Q: The target is a bacterial glycosyltransferase family 1 protein: MIEVDLLGPGPSASAGLAERLRGRRVGVVSNAHELAPWAEFLAANDRQWWDKYPAARQFAGAKYSSHRIGGVNLLAGAATNWNSGVLALAVAVHLGARLIRLHGFDMHGTHFFGPYANGLANTAPPRREVHKRQFELWAQMHPQVVVLNCTAGSALQCFPFEIEQC

The starting minibinder is: SRRYRRILRQLKRAARRMIRKNRDNPQIARDLQRFLRDLQRARNPEEVKAAIEDFLDRIGNKIVEIPLADLKYLIRLMREIMS

The two are predicted to dock like this:
């Protein structure tokens, strides 16, 4: 059974957390590539994000977006354009994962580095409700995939927390 | 097949019901009308799946304006027609 751990850029993400994931198959979402540059893949949707973070283009693993971006693999399909966390789930499934663990998917606050200060939009509470619904619907579309939310204190509640399997 | 035709009828019926429920929301109504047209043109399970997925992608951030139960029903029928 293929297992993938995803590291998001939420406030609970850290270099220490990333180090604990070494040895696993890991995908990173957006700026979490800074914490785990060794990860297998990077998922980020928006062209504007890729423009604001040109260092992400140097990420050594595979790079994915639901948009056509130079040097980045296009992953088309249902729900991939919803949010970058859902895109990362879709990449993991594309790679054959049947068990996915979520880390740094706090869905509250901003990021491990604080808010964006470069013109990119920060996610407000109403947008978080949209994202939570998108994760829930994604789960309904993939009943054969087990997703565990290993993010302590996460506001994302549609995936169970199973400490023994995290 | 017989199962395919049954599920497709259920999907069209659901789409029409959702259009009626969302009469006063023009953007949702337009997305649902497009969805119904795509279902009417679909010729196989893959095209039905594509119609549902395209609808879900199009509503994107408007997803909270549609009752969760209606969206879950569409997804259940999509899984059923592909099985």

A: All structures and binding changes here are computed predictions, unconfirmed by measurement.

Q: The first step changes binder leucine 68 to tryptophan. Is this variant going to bind worse?

A: Yes, it is predicted to bind worse. Leu68, in helix 4, rests against target Arg133 and Leu137. Tryptophan also reaches Glu136 and Gln140, but binder Lys72 loses its Glu136 salt bridge and its Gln140 contact, and binder Leu56 replaces Leu71 against Leu137. The large ring probably crowds its neighbours. The starting design remains the template, the best so far.

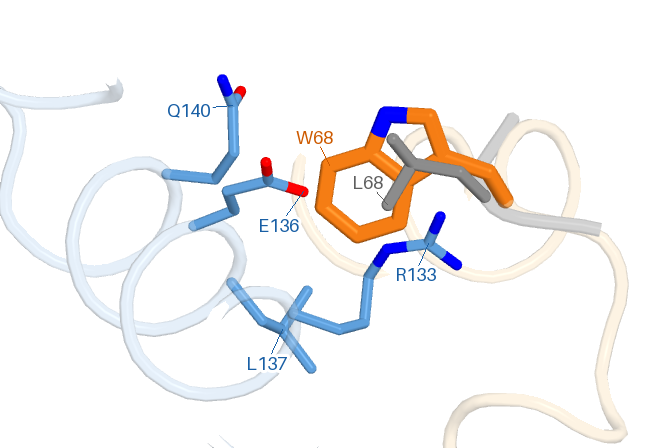
Leucine 68 to tryptophan, with the old side chain gray, the new one orange, and target Arg133, Glu136, Leu137 and Gln140 blue. Throughout, dashed lines are the polar contacts of just the one model drawn; only those that persist from model to model count as bonds in the text.

Q: Does valine 64 to tryptophan make a poorer binder than the template?

A: Yes, a poorer one in the prediction. Either side chain at this loop position touches only target Val130, so the added bulk finds no new partner. The contacts do not explain the decline.

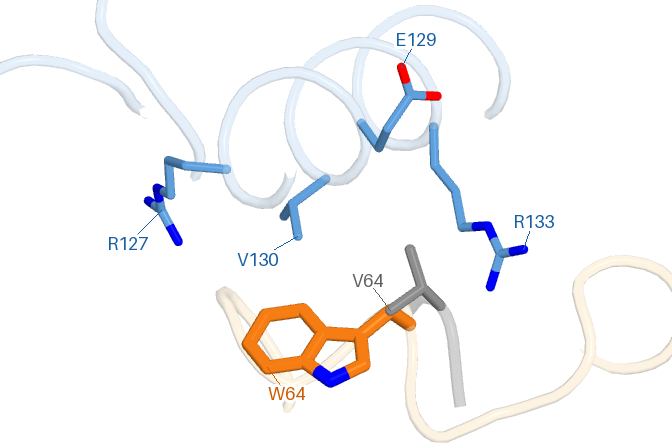
Valine 64 to tryptophan, with target Arg127, Glu129, Val130 and Arg133.

Q: What follows from isoleucine 75 to alanine plus arginine 79 to aspartate?

A: Decline, predicted to be large. In the template's helix 4, Ile75 nestles against target Leu137, Gln140 and Met141, while Arg79 hydrogen-bonds to the Gln140 backbone and touches Pro143. The variant cannot be placed reliably. Lost hydrophobic packing or the shorter, oppositely charged aspartate could be responsible.

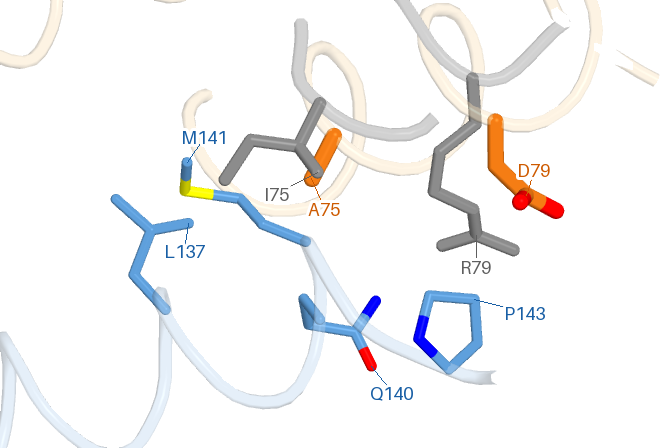
Isoleucine 75 to alanine and arginine 79 to aspartate, with target Leu137, Gln140, Met141 and Pro143.

Q: Will isoleucine 75 to tyrosine weaken binding?

A: Yes, predicted binding is far worse, with no dependable binding arrangement. Isoleucine's compact, nonpolar shape seems to suit target Leu137 and Met141, where a long ring with a hydroxyl may not fit.

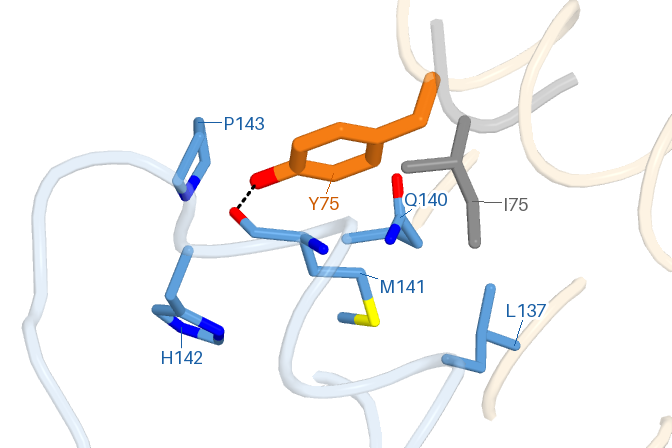
Isoleucine 75 to tyrosine, with target Leu137, Gln140 and Met141.

Q: Does pairing leucine 71 to tryptophan with isoleucine 75 to tyrosine give a poorer binder?

A: Yes, far poorer as modelled. Both original helix 4 residues lean on target Leu137, and enlarging them together leaves the binder's placement uncertain. Tryptophan does not rescue the tyrosine, though its own effect is unknown.

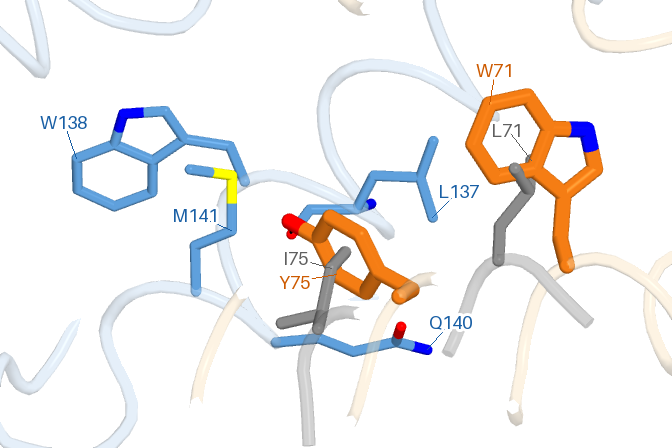
Leucine 71 to tryptophan and isoleucine 75 to tyrosine, with target Leu137, Trp138, Gln140 and Met141.

Q: What verdict describes glutamine 33 to arginine together with valine 64 to arginine?

A: Improvement, by prediction. Binder position 33, in helix 2, has no steady target contact before or after. Arg64 keeps target Val130 and adds Glu129, plausibly through its longer reach. Neither substitution is isolated, so neither takes the credit. Both enter the template.

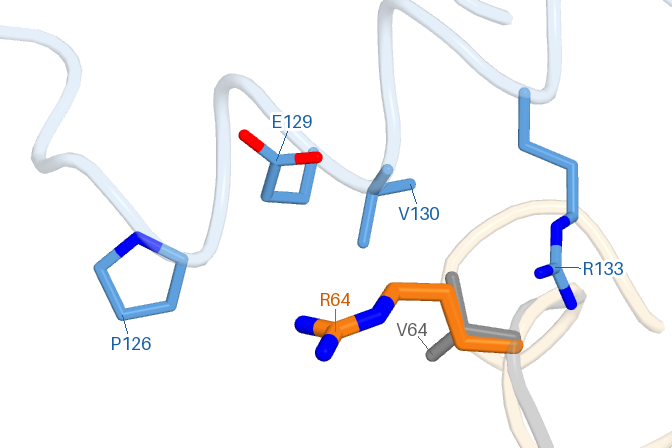
Valine 64 to arginine, with target Pro126, Glu129, Val130 and Arg133.

Q: Is the isoleucine 63 to valine variant going to bind worse?

A: No, it is expected to bind better. In the binder's loop, Ile63 touches target Trp82, Arg133, Gln134 and Leu137, while valine keeps only Arg133 and Leu137. The smaller side chain may let the loop settle more comfortably, though the contacts alone do not explain the gain. Val63 is carried forward.

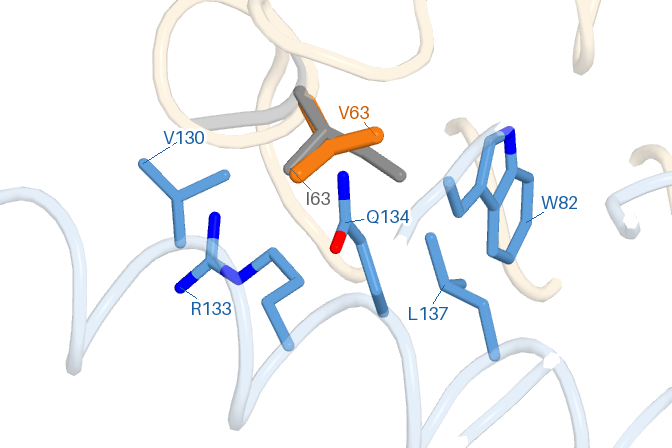
Isoleucine 63 to valine, with target Trp82, Arg133, Gln134 and Leu137.

Q: On this template, does isoleucine 75 to tyrosine make a poorer binder?

A: Yes, again far poorer in the prediction. No trustworthy complex emerges, suggesting that the patch formed by target Leu137, Gln140 and Met141 still cannot accommodate the ring.

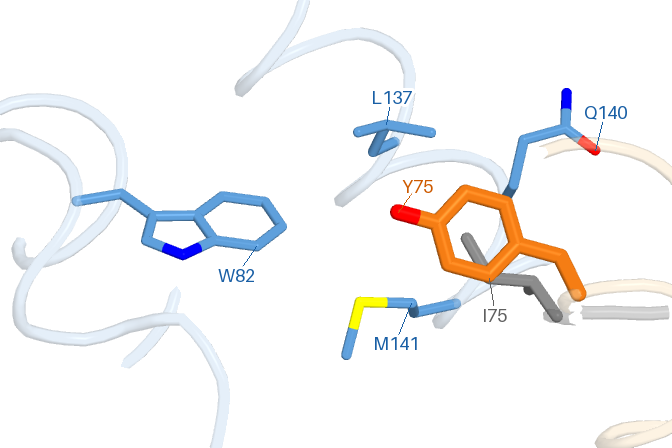
Isoleucine 75 to tyrosine, overlaid on the earlier design's pose, with target Trp82, Leu137, Gln140 and Met141.

Q: What is the effect of leucine 68 to isoleucine?

A: None, as far as predicted binding goes. Isoleucine keeps target Arg133 and Leu137 and adds Glu136. Binder Val63 and Ile66 gain backbone hydrogen bonds to Arg133, and binder Arg64's charge no longer sits near that residue. These apparent gains bring no clear benefit, so Leu68 stays.

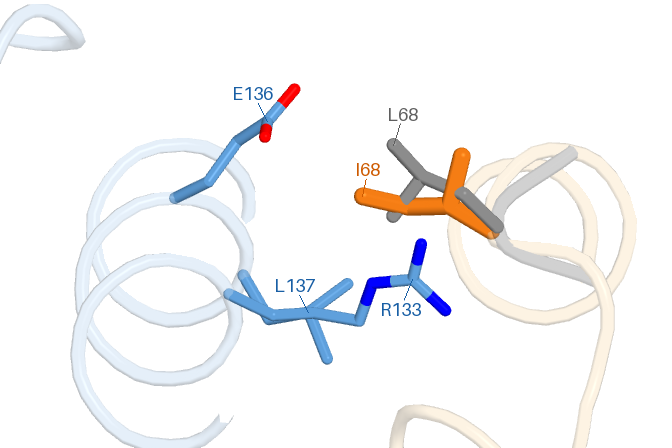
Leucine 68 to isoleucine, with target Arg133, Glu136 and Leu137.

Q: Will arginine 79 to leucine make binding worse?

A: Yes, far worse by computation. In this template Arg79 lies against target Pro143, and the variant has no reliable placement. Leucine may lack the reach and polar tip this site favors, although that contact hardly explains so large a loss.

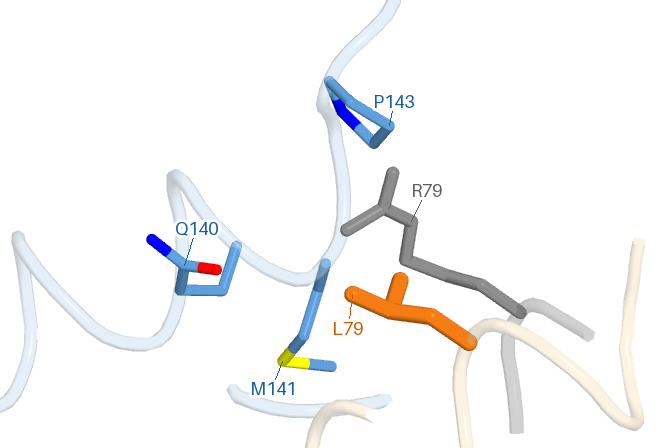
Arginine 79 to leucine, overlaid on the earlier design's pose, with target Gln140, Met141 and Pro143.

Q: Is a variant combining leucine 68 to alanine and arginine 79 to leucine a poorer binder?

A: Yes, it is predicted to be far poorer. The binder sits differently: position 68 moves from target Arg133 and Leu137 to Pro126, and position 79 from Pro143 to Glu136, Leu137 and Gln140. Since Leu79 is damaging alone, alanine's share is unclear.

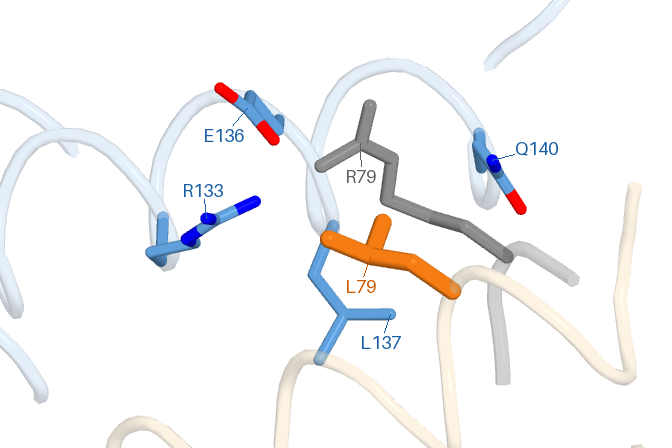
Arginine 79 to leucine, with the old binder overlaid on the new pose, beside target Arg133, Glu136, Leu137 and Gln140.

Q: Give a verdict on the consequence of arginine 64 to leucine.

A: None, with computed binding about equal. Both side chains contact target Glu129, Val130 and Arg133. Leucine removes a positive charge near Arg133, while binder Val63 gains target Val130 and binder Arg79 hydrogen-bonds to the Gln140 backbone. Packing therefore seems to matter more than charge here. The template keeps Arg64.

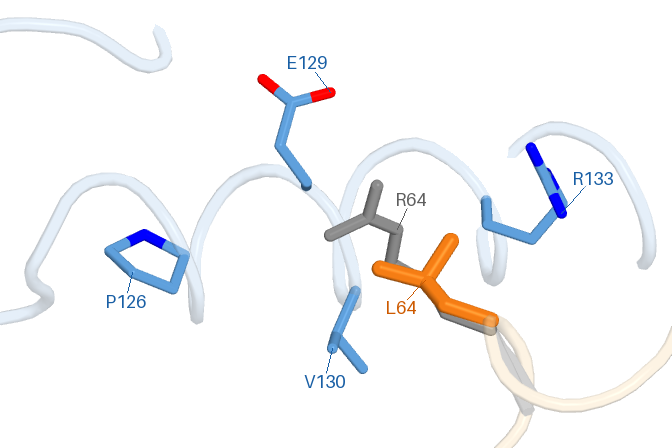
Arginine 64 to leucine, with target Pro126, Glu129, Val130 and Arg133.

Q: Is the arginine 79 to lysine variant going to bind worse?

A: Yes, worse as modelled. Lysine stays positive but only grazes target Pro143, against which arginine rests. Charge alone seems insufficient, and arginine's longer side chain and flat guanidinium group probably matter.

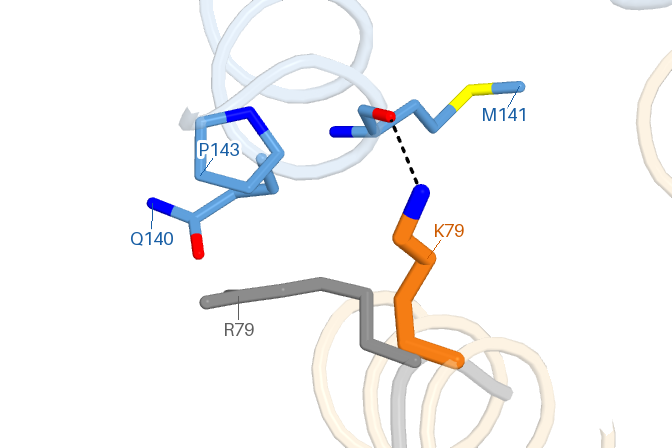
Arginine 79 to lysine, with target Gln140, Met141 and Pro143.

Q: Does isoleucine 75 to tryptophan give a poorer binder than the template?

A: Yes, a far poorer one is predicted. Isoleucine's fit against target Leu137, Gln140 and Met141 gives way to an uncertain placement. Like tyrosine, tryptophan is probably too bulky.

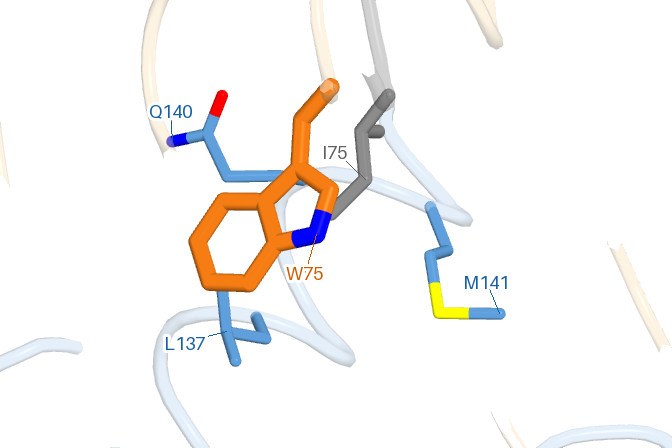
Isoleucine 75 to tryptophan, overlaid on the earlier design's pose, with target Leu137, Gln140 and Met141.

Q: What verdict sums up asparagine 61 to glutamine?

A: Improvement, in predicted binding. The binder's loop residue Asn61 only brushes target Trp82, Arg127, Val130 and Gln134. Glutamine hydrogen-bonds to Arg127 and the Trp82 backbone, presumably because an extra methylene brings its amide within reach.

Elsewhere, binder Glu53 gains target Gly77, and binder Leu56 trades packing against Met141 for Trp82. Binder Arg79 regains its hydrogen bond to the Gln140 backbone, while binder Asp57 loses its bond to the target's Ala79 backbone. Gln61 joins the template.

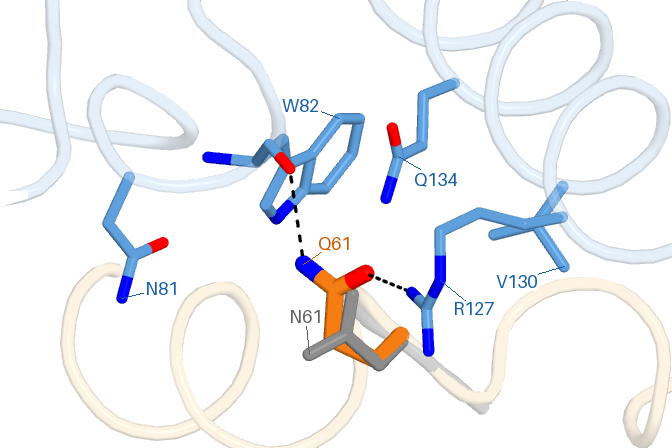
Asparagine 61 to glutamine, with target Trp82, Arg127, Val130 and Gln134.

Q: The next step is lysine 72 to arginine. Will this variant bind worse?

A: No, it is expected to bind about equally. Both side chains, from helix 4, form a salt bridge with target Glu136 and touch Gln140. Arginine adds a backbone hydrogen bond with Gln140 without evident benefit, so Lys72 stays.

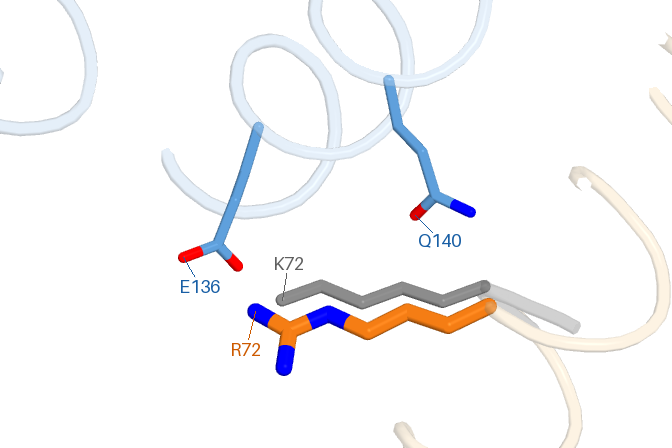
Lysine 72 to arginine, with target Glu136 and Gln140.

Q: Which design is best overall?

A: It combines glutamine 33 to arginine, asparagine 61 to glutamine, isoleucine 63 to valine and valine 64 to arginine. It is predicted to bind far better than the start, with a confidently modelled interface.

Its sequence is: SRRYRRILRQLKRAARRMIRKNRDNPQIARDLRRFLRDLQRARNPEEVKAAIEDFLDRIGQKVREIPLADLKYLIRLMREIMS

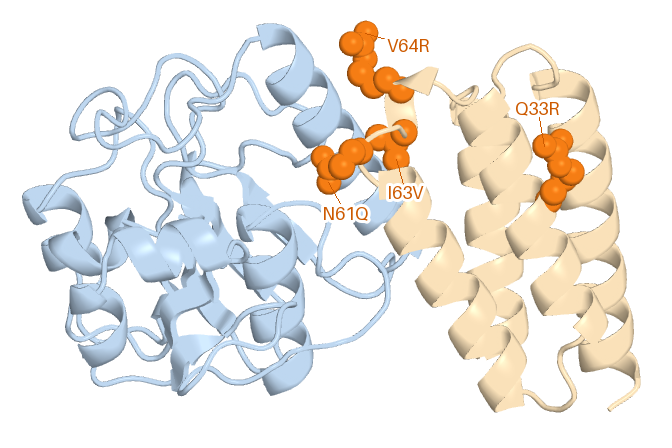
The final complex, with the target pale blue, the binder pale orange and the side chains that differ from the start as orange spheres.

Q: What does this target want from a binder?

A: The predictions favor compact aliphatic side chains along binder helix 4, with Leu68, Leu71 and Ile75 facing the target helix from Arg133 to Met141. Isoleucine also serves at 68. Beside them, lysine or arginine at 72 pairs with target Glu136, and arginine is preferred at 79, against target Pro143 and the Gln140 backbone. Binder helix 3 meets the target loop from Gly77 to Trp82 through Glu53, Leu56 and Asp57, whose alternatives are unexplored.

In the binder's loop, the predictions favor glutamine at 61 for hydrogen bonding, the smaller valine at 63, and arginine or leucine at 64. They disfavor tryptophan at 64 or 68, lysine at 79 and, most strongly, large aromatic rings at 75 or leucine at 79.